# Substitutions in a minibinder against a DUF523 protein

The target was a DUF523 domain-containing protein from Gammaproteobacteria. Its site was a largely helical surface bordered by loops.

Target sequence: MKSKLLVSACLMGFQVRYNGSEKAQLAATLSRWQQAERLVIHCPELAAGLPTPRLPAEIVGGTGGDVLAGRARIVESDGRDVTGHYQLAAWLALHAAREAGCQAALLTDGSPTCGSQFVYDGSFRARRKAGAGVAAELLRAHGITVFSDGQIPQLLAWMAQREQDDDSV

Starting 66-residue binder: REEELFNTPNFKEAERKAKNGEQISNKEMLGFLKDMKEIMGKPDDELFDKKAFKEMLEERIEGYSR

A model of the two together, with the target as the first chain:
């Protein structure tokens, strides 16, 4: 079975921040993978079952791993505790990835669900801290490599290696 | 463990609603959290601290019961 990539739905129209060469490479590679049915499109935040548009939310008391362990919570900007909704979103993302046989995911950085390099610190003052959201942590705990939209060169290298390995039988 | 959770009626309904963009009610969320506590709180679950996990779920279940 060929390697597959879970991709956040909001990133499918994505403008790459890197130079134009990387943008062209990503677009070409994603198109090739989509034509080969190697992309699984999923939106973890929509899957949380919250109203649209969703209020901003941040992790309070830790990072995504702490939420999964019961030590931290996720709170909307109005004070509502939405920890359960975001836990459900993480498990739905894992299920989608495993059902399709995804080995990696491309997710938006910074969110309490999808953040893989940073999350916000719970102050609602746009302050970052190193860490991952609940979905990124759960996927990683189950052996799925998570790339952020800030890691396009690493993603491209991973995808190229998978094409080489899958095609060189 | 994960497959047991994924096969619950509550998880399957949540997945259907997610694909349709539907909201999850407090009752539905309570059902999922109770299933997660039962399935993921078993003694050999290496992902979670079992005591802290059980207490977290009981707190969330109480919050959603109101």
């Amino acid at each position: 079975m060929k390697s597959k990539l879970l991709v956040s739905a909001c990133l499918m129209g994505f403008q790459v921040r890197y130079n134009g060469s990387e943008k062209a490479q990503l677009a070409a590679t994603l198109s090739r993978w989509q034509q080969a049915e190697r992309l699984v499109i999923h939106c973890p935040e929509l899957a949380a079952g919250l109203p649209t548009p969703r209020l901003p939310a941040e992790i309070v008391g830790g990072t995504g791993g702490d939420v999964l362990a019961g030590r931290a919570r996720i709170v909307e900007s109005d004070g509502r505790d939405v920890t359960g909704h975001y836990q459900l979103a993480a498990w739905l993302a894992l299920h989608a990835a495993r059902e399709a046989g995804c080995q990696a995911a491309l997710l938006t950085d910074g969110s309490p669900t999808c953040g893989s390099q940073f999350v916000y610190d719970g102050s609602f003052r746009a302050r970052r801290k190193a860490g991952a959201g609940v979905a990124a942590e759960l996927l990683r705990a189950h052996g799925i490599t998570v790339f952020s939209d800030g890691q396009i060169p690493q993603l491209l290298a991973w995808m190229a290696q998978r094409e080489q390995d899958d095609d060189s039988v | 463990r994960e497959e047991e959770l994924f096969n619950t009626p509550n998880f399957k309904e949540a997945e259907r609603k997610a694909k349709n963009g539907e909201q999850i009610s407090n009752k539905e969320m309570l059902g999922f959290l109770k299933d997660m506590k039962e399935i993921m709180g078993k003694p050999d679950d290496e992902l979670f601290d079992k005591k802290a996990f059980k207490e977290m779920l009981e707190e969330r279940i109480e919050g959603y019961s109101r």

All structures and outcomes below were computed predictions, and none was tested experimentally. Every substitution was made in the binder, and each mutant was built from and compared with the running best.

## 1. Positions 52 and 60

Ala52 to Leu was paired with Arg60 to Lys in helix 4. Ala52 had grazed target Ala69 and Gly70, while Arg60 had formed a salt bridge with target Asp81 and rested on Thr83. Predicted binding stayed about level, and the starting design was kept. The binder shifted, bringing Lys60 against target Ser123 and leaving Leu52 without a steady partner. New contacts elsewhere may have offset the losses.

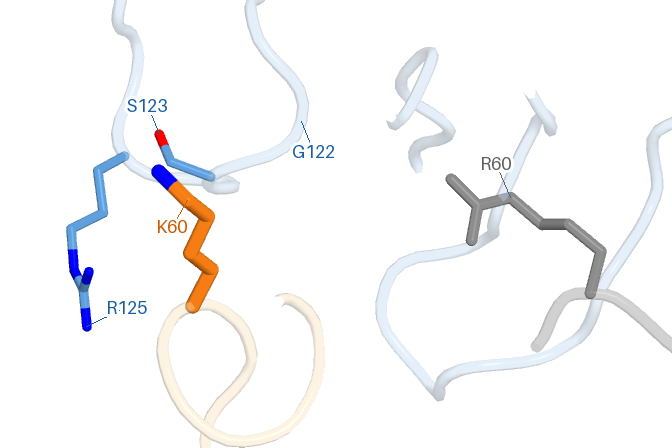
Arg60 to Lys near target Gly122, Ser123 and Arg125 (blue), with the old side chain (gray) overlaid on the pose of the new (orange). The close-ups each come from a single predicted structure, whose polar contacts are dashed; a bond that most other predictions lack is treated as absent in the text.

## 2. Position 60

Arg60 to Gln alone replaced the salt-bridge partner of target Asp81. The result was likely better binding, and this mutant became the running best. Gln60 still met target Thr83 and hydrogen-bonded to Asp81 and the Gly84 backbone. A shorter amide, able to both donate and accept hydrogen bonds, apparently fitted better.

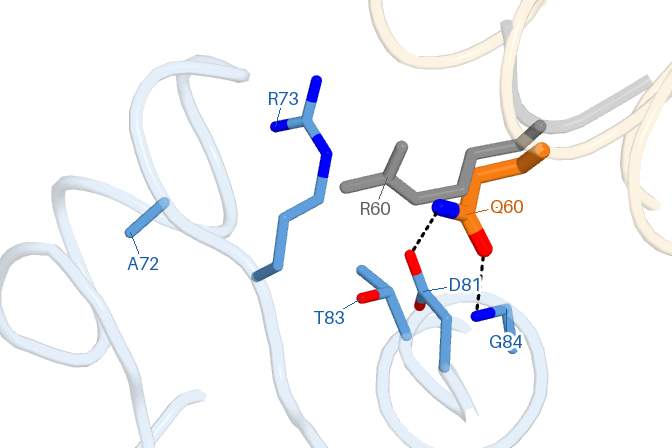
Arg60 to Gln beside target Asp81, Thr83 and Gly84.

## 3. Positions 40, 45 and 48

Met40 to Ile in helix 3 accompanied Asp45 to Tyr and Phe48 to Pro in the following loop. Only Met40 had held a steady contact, with target Trp91. Predicted engagement faded. Ile40 kept that contact and the other two only skimmed the target, but binder Asp49 lost its salt bridge to target Arg71, perhaps because proline distorted the loop.

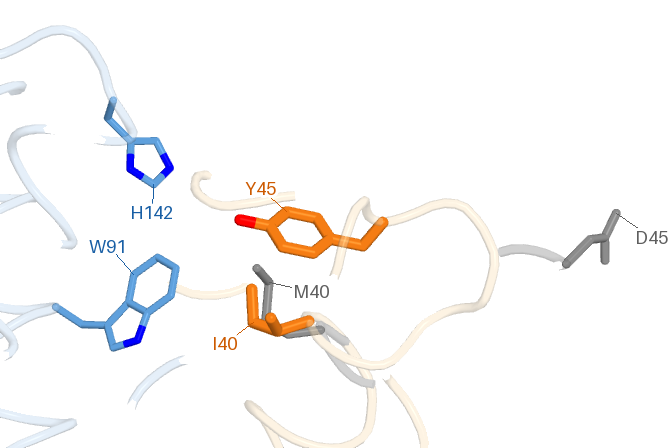
Met40 to Ile and Asp45 to Tyr near target Trp91 and His142.

## 4. Positions 1, 40 and 45

Arg1 to Gly, at the unengaged N-terminus, joined Met40 to Ile, beside target Trp91, and Asp45 to Tyr. The interface was predicted to be about as strong, and the mutant was not retained. Ile40 and Tyr45 behaved as before, and the bridge to target Arg71 again disappeared. This suggested that Pro48 had hurt mutant 3 in some other way, although position 1 also differed.

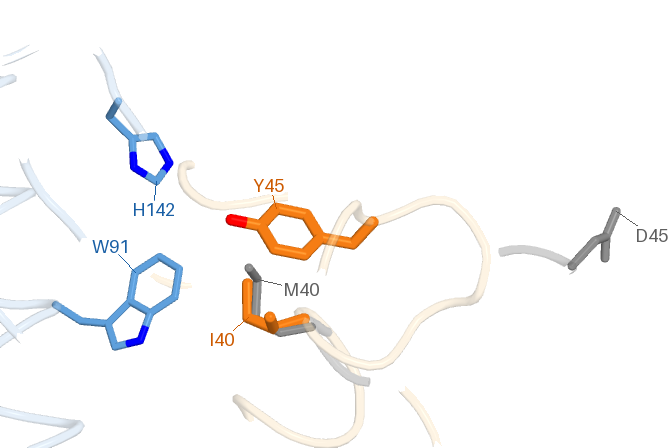
Asp45 to Tyr and Met40 to Ile near target Trp91 and His142, with the old binder overlaid on the new pose.

## 5. Positions 6, 23 and 53

This mutant combined Phe6 to Ala, Gln23 to Gly and Phe53 to Ile. On the target, Phe6 had covered Trp91, Leu94 and His95, Gln23 had met Leu50 and Pro51, and Phe53 had engaged Ala69. Predicted binding went down. Ala6 reached only His95, Gly23 merely brushed target Gly49, and Ile53 lacked the backbone hydrogen bond to Ala69. Reduced nonpolar burial was a plausible cause, but no substitution was isolated.

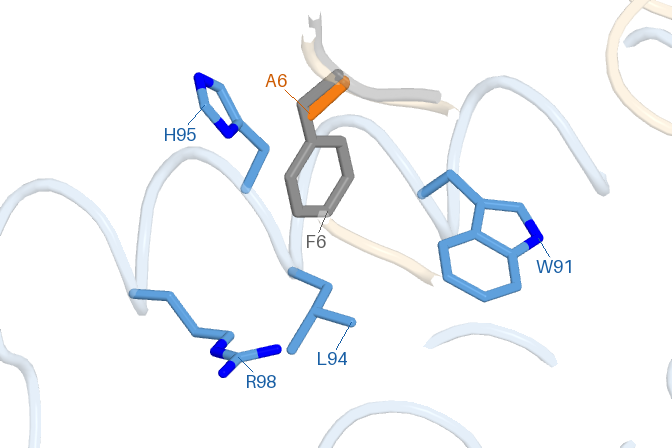
Phe6 to Ala beside target Trp91, Leu94 and His95.

## 6. Positions 11 and 49

Phe11 to Val came with Asp49 to Leu. From helix 2, Phe11 had nestled among target Leu88, Trp91, Leu92 and His95, while Asp49 had paired with target Arg71. Binding was likely far worse. The mutant could not be placed reliably, and losing either the ring or the charge could have been responsible.

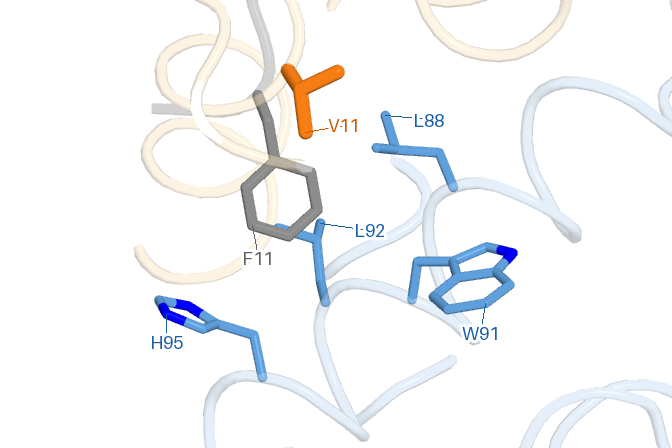
Phe11 to Val, overlaid on the earlier pose, among target Leu88, Trp91, Leu92 and His95.

## 7. Positions 2 and 5

Glu2 to Ile and Leu5 to Lys altered helix 1. Both original residues had touched target Trp91, and Glu2 had hydrogen-bonded to target His142. Modelled engagement weakened. Ile2 touched both partners without that bond, and Lys5 made no lasting contact, suggesting that polar and nonpolar character had been misplaced.

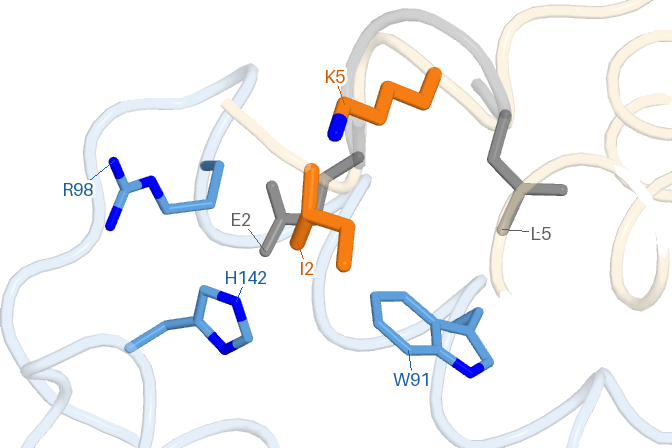
Glu2 to Ile and Leu5 to Lys near target Trp91, Arg98 and His142.

## 8. Positions 2, 40 and 45

Glu2 to Asn, Met40 to Phe and Asp45 to Tyr came together. Glu2 had engaged target Trp91 and His142, Met40 only Trp91, and Asp45 nothing steadily. The predicted interface became stronger, making this the running best. All three new residues lay against Trp91, and Asn2 and Tyr45 hydrogen-bonded to His142. Fuller enclosure of the tryptophan may have helped, though individual contributions were unresolved.

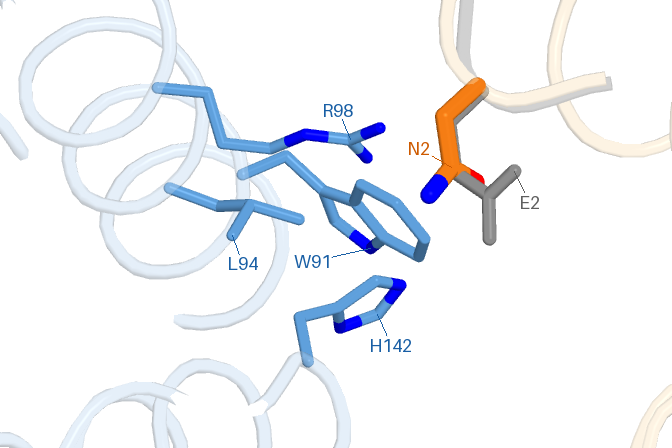
Glu2 to Asn beside target Trp91 and His142.

## 9. Positions 2 and 57

Asn2 to Glu was paired with Leu57 to Met. Asn2 had contacted target Trp91 and His142, whereas Leu57 had no regular target partner. Predicted binding fell. Glu2 preserved those contacts and Met57 grazed target Gln87, but binder Tyr45, Phe48 and Ala52 lost interactions, suggesting an indirect effect.

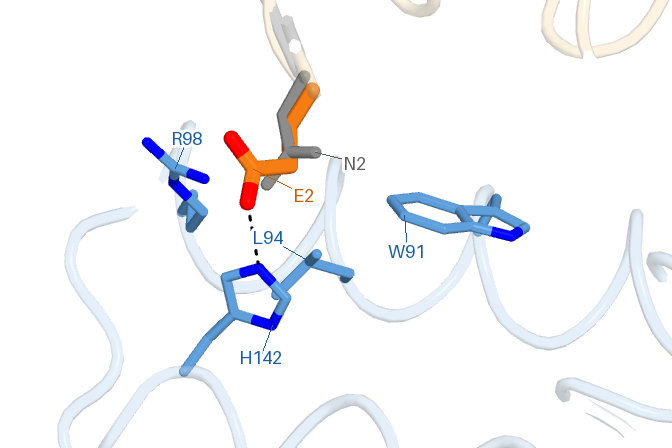
Asn2 to Glu near target Trp91, Arg98 and His142.

## 10. Positions 48 and 52

Phe48 to Pro accompanied Ala52 to Val. Phe48 now lay against target Leu68 and Trp91, and Ala52 against target Gly70 and Arg71. Much worse binding was predicted, and no dependable pose emerged. Proline may have cost aromatic packing, or branched valine may have crowded the target loop.

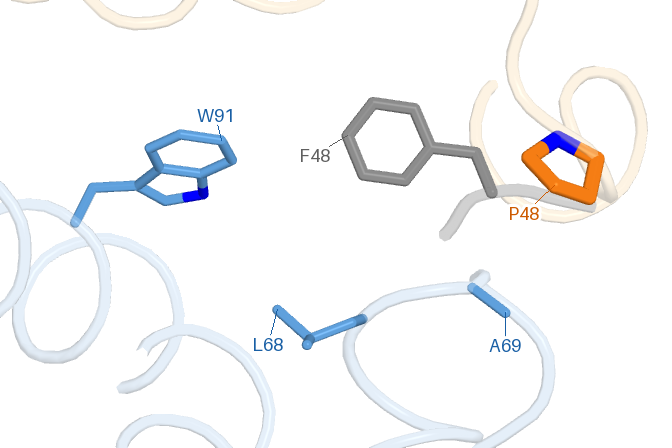
Phe48 to Pro, overlaid on the earlier pose, near target Leu68 and Trp91.

## 11. Position 2

Asn2 to Glu was made alone, at the contact with target Trp91 and His142. Engagement likely remained steady, and Asn2 was kept. Glu2 reproduced the packing and hydrogen bond, so either polar side chain seemed adequate.

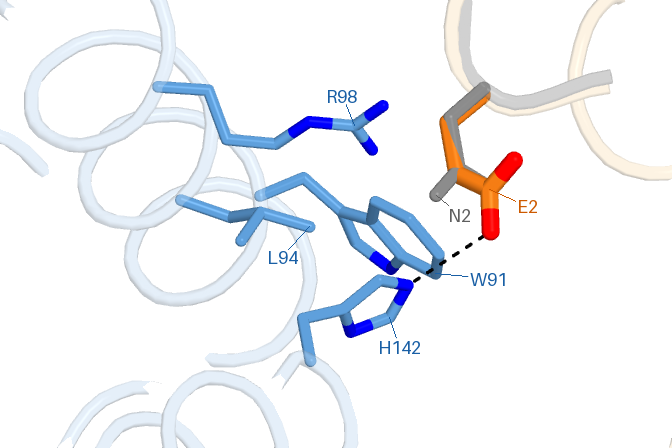
Asn2 to Glu beside target Trp91 and His142.

## 12. Position 57

Leu57 to Met alone changed a helix 4 residue with no persistent target contact. The predicted interface became far weaker. Met57 brushed target Gln87, while binder Tyr45, Leu47 and Asp49 lost interactions with target His142, Ala141 and Ala69, respectively. Leucine may have supported that binder loop from within the fold. The contacts did not explain why mutant 9 suffered less.

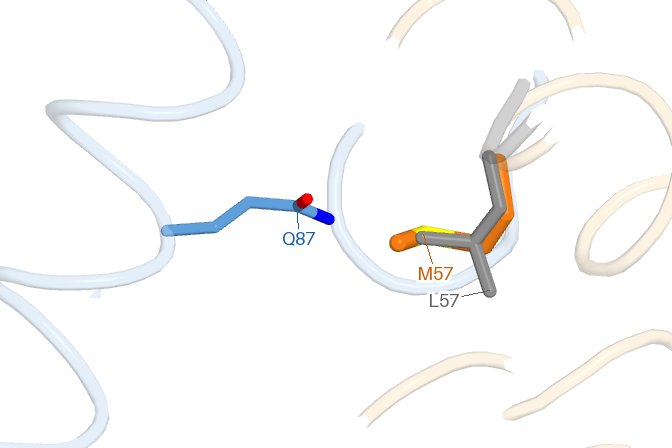
Leu57 to Met near target Gln87.

## 13. Positions 36, 47 and 48

Met36 to Arg, Leu47 to Ala and Phe48 to Pro were combined. On the target, Met36 had touched Trp91, Leu47 had met Ala141, and Phe48 had spanned Leu68 and Trp91. Predicted binding dropped sharply, leaving the pose uncertain. Adding charge while removing nonpolar bulk probably disrupted this hydrophobic cluster.

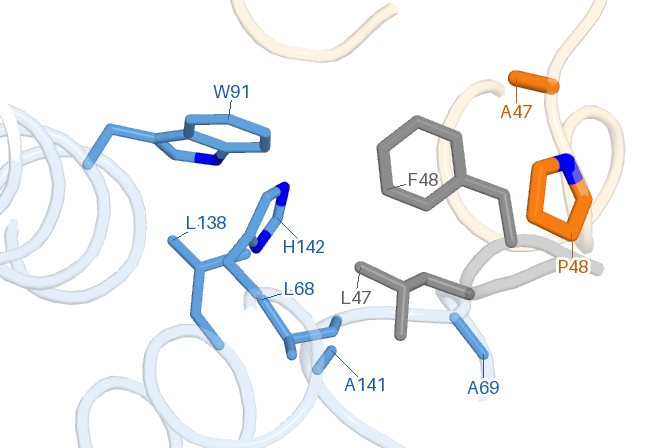
Leu47 to Ala and Phe48 to Pro, overlaid on the earlier pose, near target Leu68, Trp91 and Ala141.

## 14. Positions 2, 23 and 48

Asn2 to Glu joined Gln23 to Glu and Phe48 to Pro. Gln23 had rested on target Pro51, and the others had held the contacts just described. The outcome was likely worse binding. Both glutamates kept their predecessors' partners, but Pro48 disengaged and its loop neighbors lost interactions. Proline was the likeliest cause, since every mutant carrying it fared worse, though it was never tried alone.

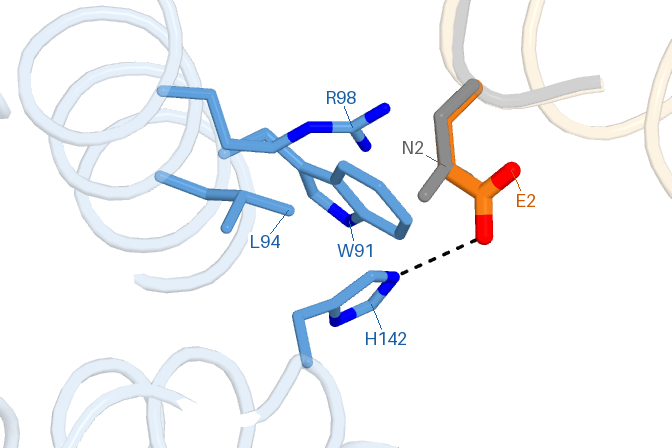
Asn2 to Glu near target Trp91, Leu94 and His142.

## 15. Positions 1 and 2

Arg1 to Gly was paired with Asn2 to Glu. Arg1 had lacked a stable target contact, while Asn2 had engaged target Trp91 and His142. Predicted engagement intensified, and this became the running best. Glu2 added a salt bridge to target Arg98, although binder Phe40 left Trp91 and Tyr45 lost its hydrogen bond. Because Glu2 alone had been neutral, removing the adjacent arginine may have freed it to reach Arg98. Gly1 made no steady contact, and mutant 4 had carried it without gain, so its benefit seemed to depend on context.

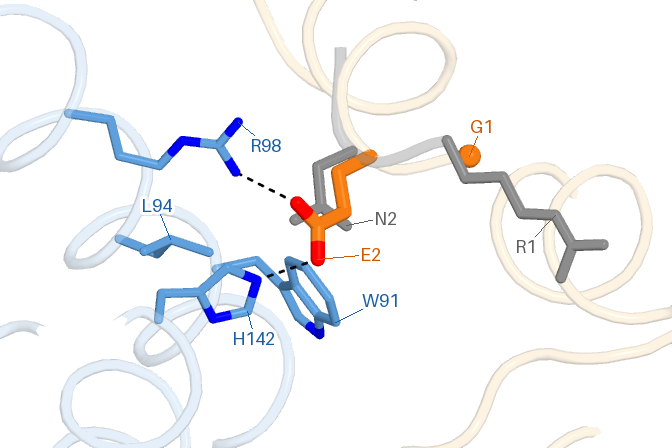
Asn2 to Glu and Arg1 to Gly near target Trp91, Arg98 and His142.

## 16. Position 49

Asp49 to Glu lengthened a loop residue that had formed a backbone hydrogen bond with target Ala69 and a salt bridge with Arg71. The interface was predicted to become much weaker. Glu49 retained only the bridge, and binder Ala52 lost target Gly70 and Arg71. The extra methylene probably pushed the surfaces apart.

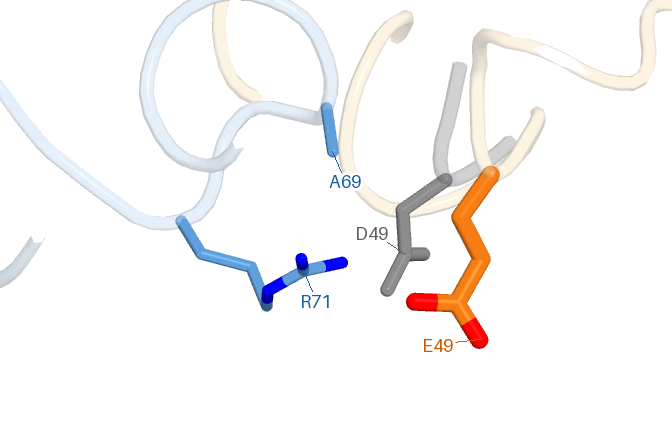
Asp49 to Glu beside target Ala69 and Arg71.

## What the predictions favored

Mutant 15 was the best overall, with far better predicted binding than the start. Its net substitutions were Arg1 to Gly, Met40 to Phe, Asp45 to Tyr and Arg60 to Gln.

Final sequence: GEEELFNTPNFKEAERKAKNGEQISNKEMLGFLKDMKEIFGKPDYELFDKKAFKEMLEEQIEGYSR

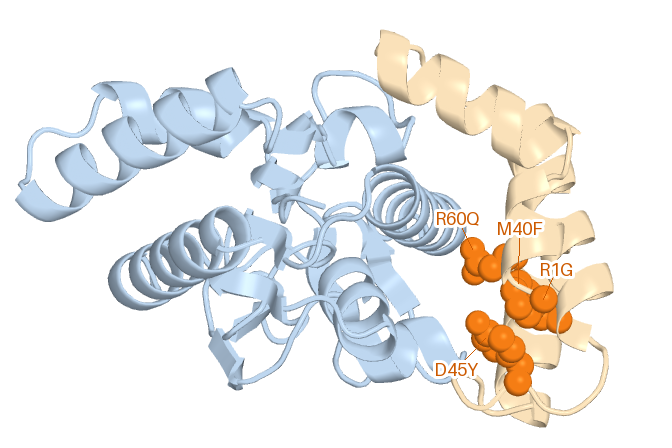
The final complex, with the target pale blue, the binder pale orange and side chains differing from the start as orange spheres.

The predictions favored a hydrophobic cover over target Leu88, Trp91 and their neighbors, supplied by aromatic binder residues at 6, 11, 32 and 48 and by leucine or methionine at 5, 29, 36 and 47. Around it, they favored closely fitted polar groups: Glu2, preceded by glycine, for target His142 and Arg98, the short Asp49 for target Ala69 and Arg71, and Gln60 for target Asp81 and Gly84.

Single substitutions argued against glutamate at 49 and methionine at 57, conservative as both appeared. Combined substitutions argued, less specifically, against proline at 48, small side chains at 6 or 11, and positive charge at 5 or 36.